Student: A lone tyrosine sits among the methionines, leucines and isoleucines of this site. It belongs to a BTB domain-containing protein from Caenorhabditis brenneri, possibly one domain of it.

Target: MFDFIERDGRSFFGHKQIVKLQSKMISDKDWIRVPKSITVEELCVFLQVTHGVRLQLTAKELKRTIEIASRFGFINTVRYCEQQLIKKDEQSKLKLTRKIKLAVKFKLERYLNHLIKQIKSPERLMRILKRLKIEKLSSESMKTFVGKYLELIDI

Starting minibinder, with three helices: DERRRRAKRLLELAKYLYYNPPDKSPDQEKFYYDFFRLAKDYYYLFSNGDFDEDAVERIRRRLRRLL

Predicted starting complex, target first:
């Protein structure tokens, strides 16, 4: 058993083999303390997704699960949630800039590529770029933005 | 006229990134410098109203090769 110890001392359990195979951060531990900012409900959703339970998650729940999975280094859970974000994008009420900020923050390259395709004017792309934390962009992400800009101005 | 406007937009992006680089590694600083220089050369092709289509295509290829 791998223990997720929440702020009130309760333990939530994962399969040791699944947890250790999916997280680079956890390979030498049998437990981890869960930050108090993560609710019991959010932890349970994260554990179910990580263990292969197929849940119908809203965009907000997917975003939160990505945040938690990233904190614990669960790369495969992040990738799964990213795929679900792409599939459900037309149903999301979030503004495009907020989605792009999420993709940049958590290095969701596939989601970023999907979102950038929705930008139809160079002016909008420039406004979005100026609203991002530039110091957080990877060089690959920045080249993706430049490539899209060249496309929008027919270069 | 339209190509000049597009070249100006490209130069504004390149200038913005050159002065606001997300990564100061030598490889990335070279990328932003090269991008800014090519964007300037591209814009200057249209500044005099008389331009060489072969020169335009050469710079377009160089811009694409940066990526």
């Amino acid at each position: 058993m791998f223990d997720f110890i929440e702020r009130d001392g309760r333990s939530f359990f994962g399969h040791k083999q699944i947890v250790k195979l999916q997280s680079k951060m956890i390979s030498d531990k049998d437990w981890i303390r869960v930050p108090k900012s993560i609710t019991v409900e959010e932890l349970c959703v994260f554990l179910q997704v990580t263990h292969g339970v197929r849940l119908q998650l809203t965009a907000k729940e997917l975003k939160r699960t990505i945040e938690i999975a990233s904190r614990f280094g669960f790369i495969n859970t992040v990738r799964y949630c990213e795929q679900q974000l792409i599939k459900k994008d037309e149903q999301s009420k979030l503004k495009l800039t907020r989605k792009i900020k999420l993709a940049v923050k958590f290095k969701l390259e596939r989601y970023l590529n999907h979102l950038i395709k929705q930008i139809k004017s160079p002016e909008r792309l420039m406004r979005i770029l100026k609203r991002l934390k530039i110091e957080k962009l990877s060089s690959e992400s920045m080249k993706t933005f430049v490539g899209k800009y060249l496309e929008l101005i027919d270069i | 006229d339209e190509r000049r406007r597009r070249a100006k937009r490209l130069l504004e992006l390149a200038k913005y990134l050159y002065y606001n680089p997300p990564d100061k590694s030598p490889d990335q600083e070279k990328f932003y410098y090269d991008f800014f220089r090519l964007a300037k050369d591209y814009y200057y092709l249209f500044s005099n109203g008389d331009f060489d289509e072969d020169a335009v295509e050469r710079i377009r290829r160089r811009l694409r090769r940066l990526l």

Tutor: Every structure and outcome we discuss is computed, and none has been tested experimentally. The tyrosine is Y149, and like every residue numbered above 100, it is the target's. The parent is the best binder so far.

Student: The first trial is R9M, in helix 1. R9 touches P122, forms a salt bridge with E123 and hydrogen-bonds to Y149 through the backbone. Does the variant gain or lose affinity?

Tutor: It gains predicted affinity and becomes the parent. M9 gives up the salt bridge, keeps the other contacts and adds I153. Nonpolar contact here seems worth more than the charge pair.

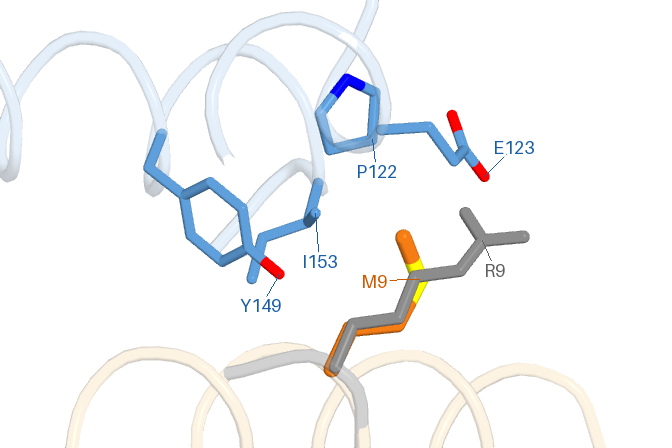
R9M with P122, E123, Y149 and I153, showing the old side chain in gray, the new in orange and target residues in blue. Throughout, dashed lines are the polar contacts of just the one model drawn; the text follows the consensus of the predictions, so the two can differ.

Student: Loop residue D23 grazes L137. Does D23E leave binding better or worse?

Tutor: Neither; predicted binding is about equal. The longer acid also brushes S138 and S139, apparently too lightly to matter.

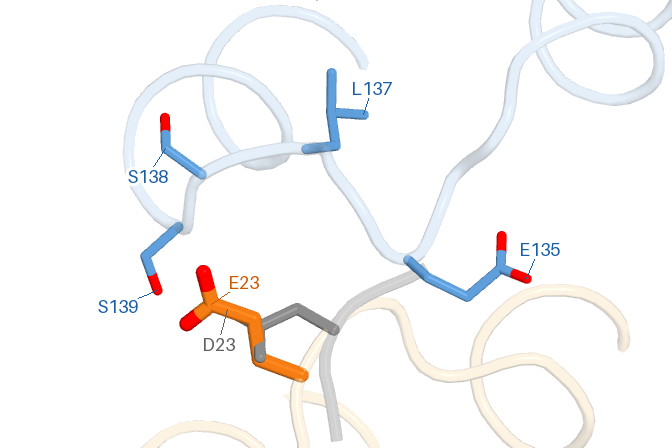
D23E with target residues E135, L137, S138 and S139.

Student: L10 in helix 1 meets I153 and I155, and Y42 in helix 2 meets I155. Is L10R/Y42L likely to make the binder stickier?

Tutor: No, likely far less sticky, with no reliable bound arrangement. A charge among isoleucines is a plausible cause, though Y42L may contribute.

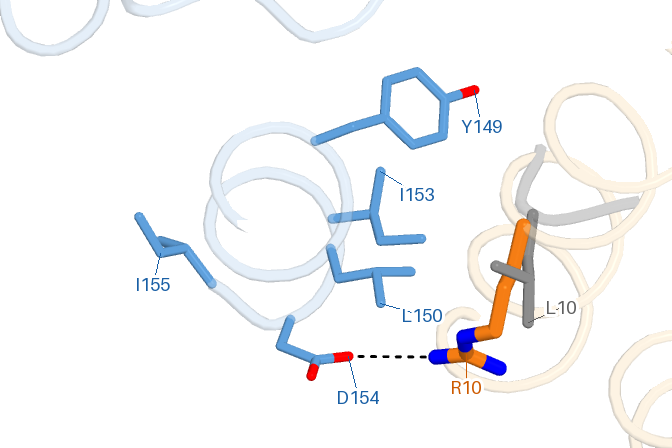
L10R with target residues Y149, L150, I153, D154 and I155.

Student: Y42 rests against I155, while L63 in helix 3 skims L150 and I155. Does Y42F/L63W do anything to binding?

Tutor: Yes, it greatly weakens predicted binding. F42 adds I153 and W63 presses on L150 and I155, but R6 loses its salt bridge with D154, and M9 loses P122 and Y149. Extra bulk may displace helix 1, though neither mutation is isolated.

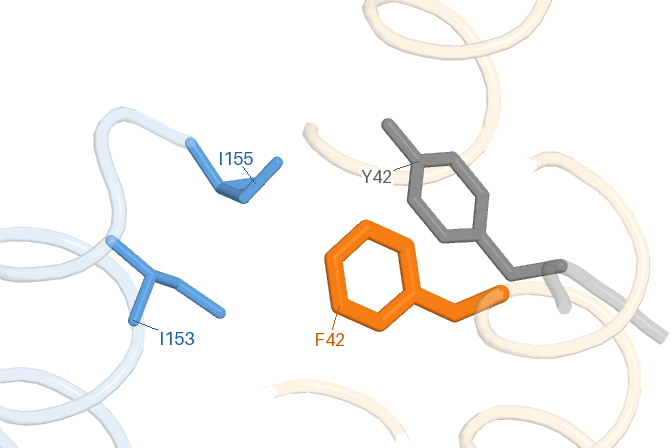
Y42F with target residues I153 and I155.

Student: L10 touches I153 and I155, and F35 in helix 2 covers V146. After L10N/F35K, how well does it bind?

Tutor: Probably far less well, and no convincing complex emerges. Both mutations put polar groups against greasy surface, where shedding water would be costly.

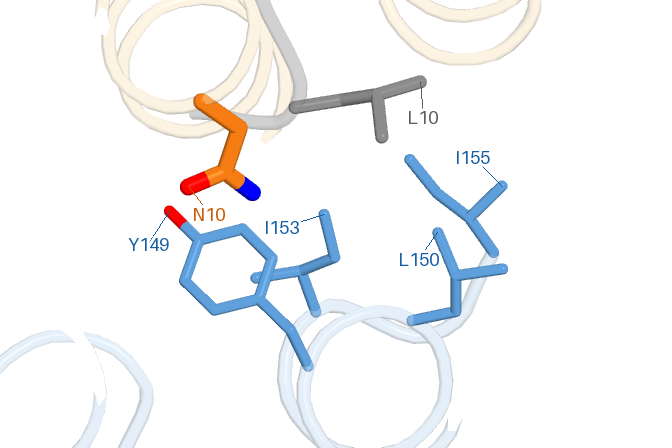
L10N laid onto the parent's pose, with Y149, L150, I153 and I155.

Student: R60 in helix 3 leans on I155. Does R60P gain or lose affinity?

Tutor: Neither; predicted affinity holds, and the parent stays. Proline often disrupts helices, yet P60 still meets I155, so arginine's charge looks dispensable.

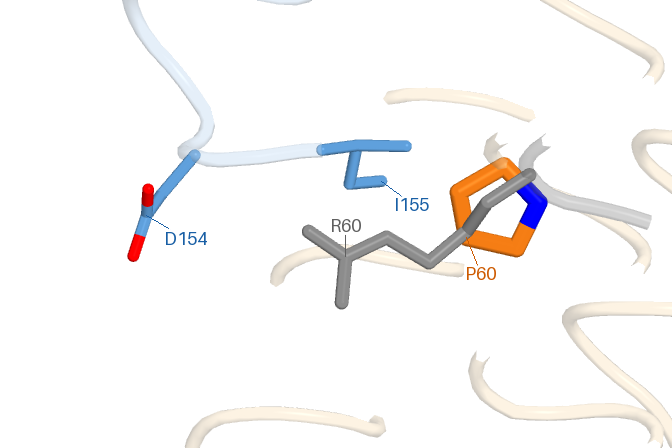
R60P with target residues D154 and I155.

Student: L13 in helix 1 touches M126 and Y149, while loop residue P21 has no lasting contact. Is L13F/P21S better or worse than the parent?

Tutor: Better, by prediction, so both carry forward. F13 keeps those partners and adds L129 and V146, while S21 just grazes I134. Nearby, L10 and L63 engage L150. The ring probably fills the hydrophobic surface more fully, but the loop change could also help.

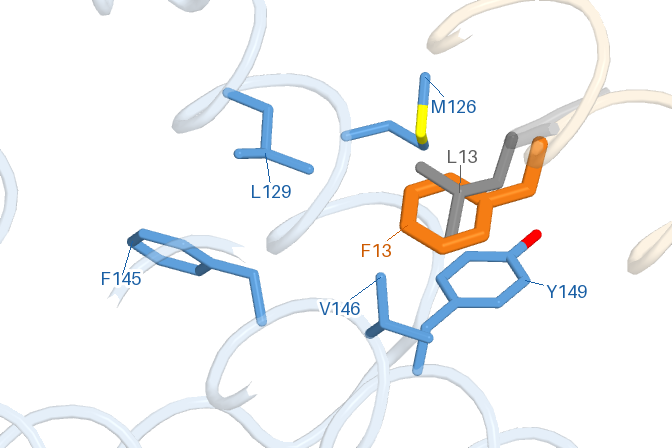
L13F with target residues M126, L129, F145, V146 and Y149.

Student: S21 grazes I134, and F35 covers V146. Is S21T/F35H likely to be stickier?

Tutor: No, likely unchanged. T21 meets E135, and H35 keeps V146. A more polar ring seems tolerable at 35, at least alongside T21.

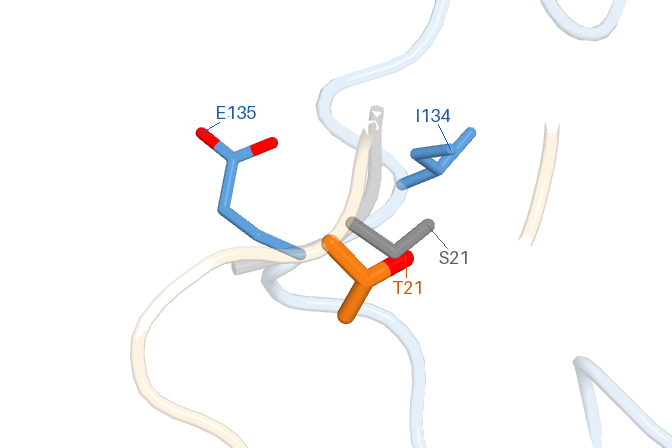
S21T with target residues I134 and E135.

Student: N48 in helix 2 makes no stable target contact. Does N48T do anything?

Tutor: Not really; it is predicted to be neutral. T48 also stays clear of the target, which presumably explains that.

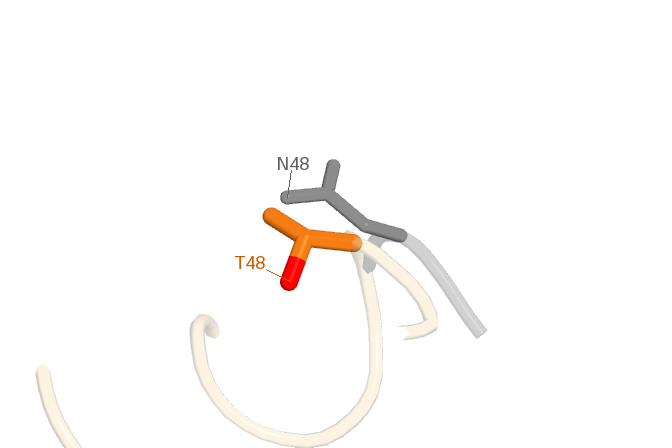
N48T, with no target residue near enough to draw.

Student: V56 in helix 3 also lies off the interface. After V56A, how well does it bind?

Tutor: Probably about as well as before. A56 stays away too. Elsewhere, R6 trades its D154 salt bridge for a backbone hydrogen bond and L10 loses I155, without evident net cost.

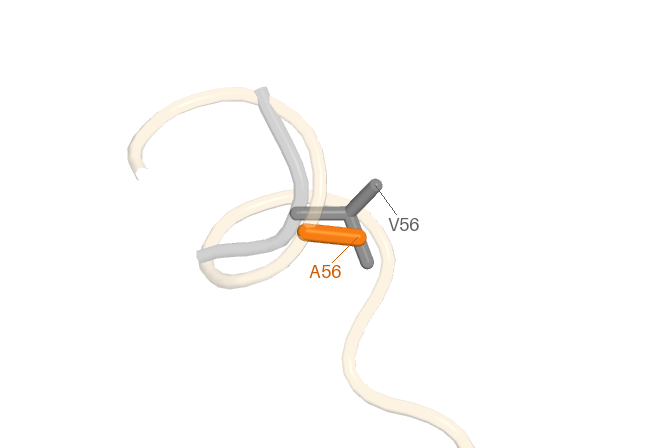
V56A, with no target residue within drawing range.

Student: Q28 in helix 2 brushes L137 and S139. Does Q28L/V56A, which repeats that remote mutation, gain or lose affinity?

Tutor: Neither, in the prediction. L28 reaches E135 and M142, while L10 again loses I155. New contacts need not bring a gain.

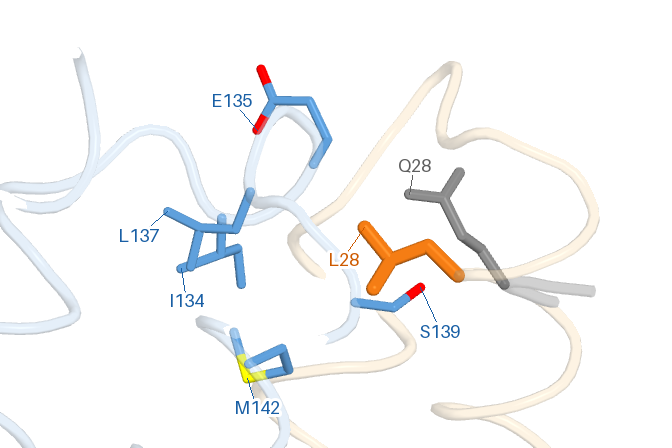
Q28L with target residues I134, E135, L137, S139 and M142.

Student: L17 in helix 1 lies against M142, and R60 against I155. Does L17D/R60F bind better or worse?

Tutor: Far worse, as modelled, with no dependable docking. Since position 60 tolerates proline, I suspect the acid beside nonpolar M142, though F60's bulk could be responsible.

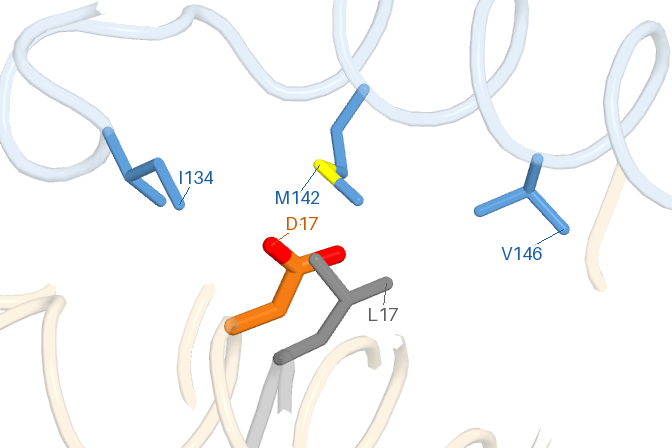
L17D with target residues I134, M142 and V146.

Student: Loop residue K24 has no persistent partner on the target. Is K24A likely to be stickier?

Tutor: No, likely the same. A24 only skims E135, so the lysine apparently contributes little.

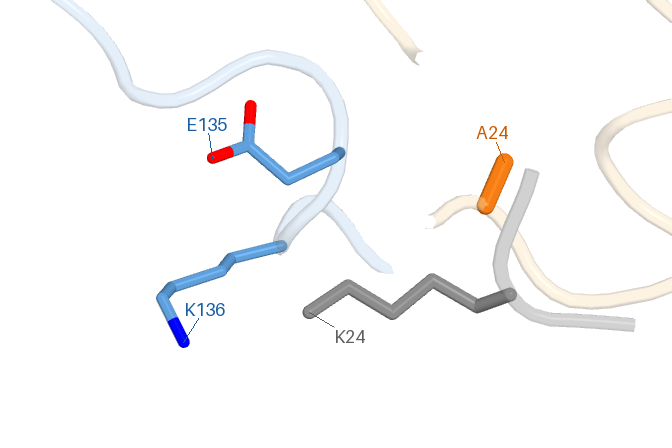
K24A with target residues E135 and K136.

Student: In this parent, D23 has no regular target contact. Does D23N do anything?

Tutor: Not really, by prediction. N23 makes none either, and the charge seems unimportant.

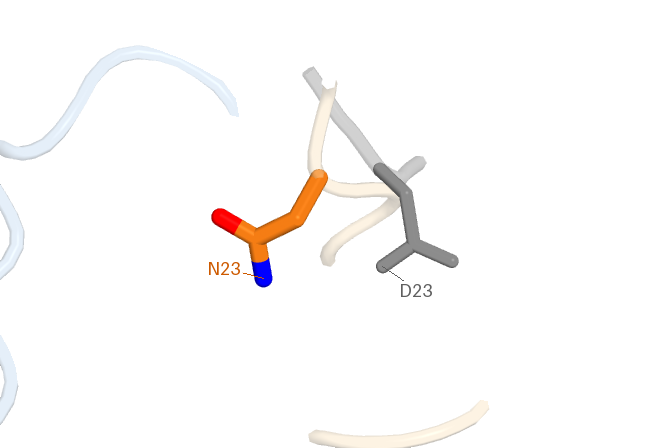
D23N, with no target residue close enough to show.

Student: Y16 in helix 1 touches M126, K130 and I134, and Y32 in helix 2 touches M142. After Y16W/Y32L, how well does it bind?

Tutor: Probably better, and this becomes the parent. W16 keeps the tyrosine's partners and adds L129, while L32 retains M142. The broader ring plausibly covers more nonpolar surface, but the credit belongs to the pair.

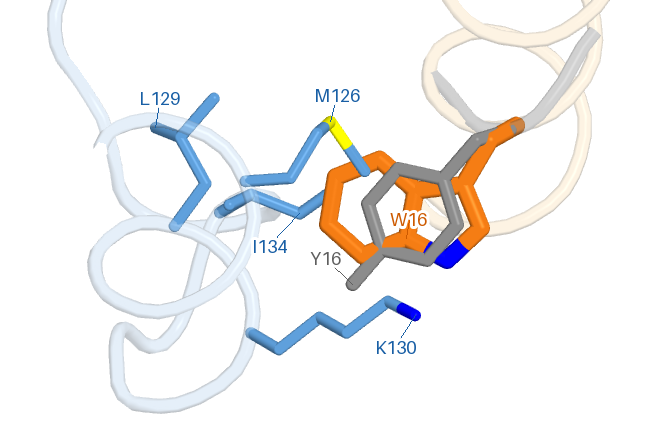
Y16W with target residues M126, L129, K130 and I134.

Student: Q28 now hydrogen-bonds to the L137 backbone, and L66 in helix 3 grazes K143. Does Q28I/L66F gain or lose affinity?

Tutor: Neither; computed affinity is similar. I28 meets S139 and M142, and F66 meets V146. However, the hydrogen bond goes, F31 loses M142 and L67 loses K143, so gains and losses may cancel.

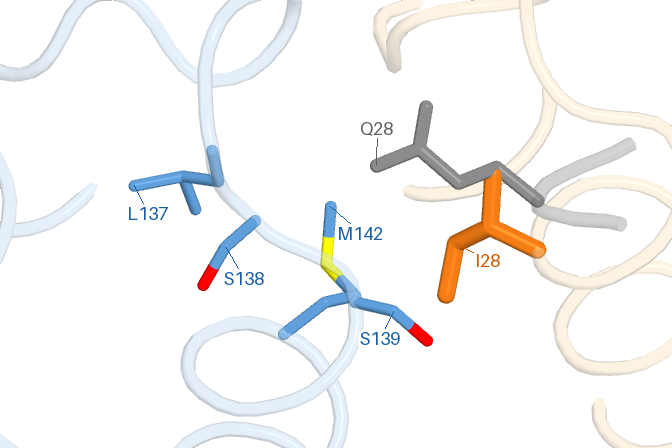
Q28I with target residues L137, S138, S139 and M142.

Student: Which design comes out best overall?

Tutor: The one carrying R9M/L13F/P21S/Y16W/Y32L. It is predicted to bind far better than the start, with a confidently modelled interface.

Its sequence: DERRRRAKMLLEFAKWLYYNSPDKSPDQEKFLYDFFRLAKDYYYLFSNGDFDEDAVERIRRRLRRLL

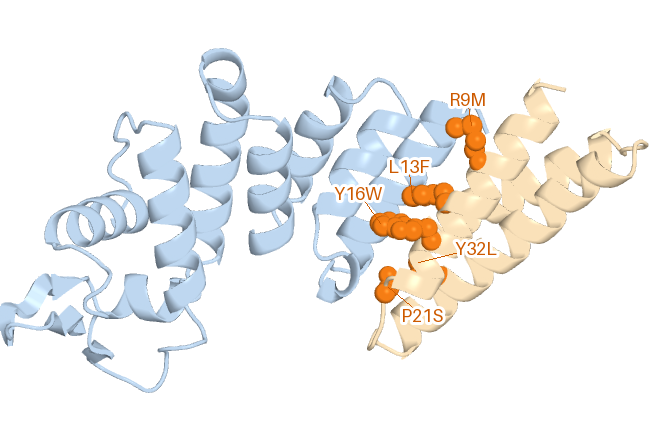
The final complex, with the target pale blue, the binder pale orange and side chains changed from the start as orange spheres.

Student: So what does this target want from a binder?

Tutor: The predictions favor a nonpolar face along helix 1: methionine at 9 against P122, leucine at 10 against L150, I153 and I155, and leucine at 17 against M142. The best design also spreads large aromatics at 13 and 16 over M126 and L129, with F13 reaching V146 and Y149. From helix 2, F31, L32 and F35 cover M142 and V146, while R6 and R64 supply polar contacts to D154 and the I155 backbone.

The substitutions tried at 23, 24, 48 and 56 make little predicted difference. The predictions argue against charged or polar residues at 10 and 17, lysine at 35 and crowding around 42 and 63, although each warning rests on paired mutations.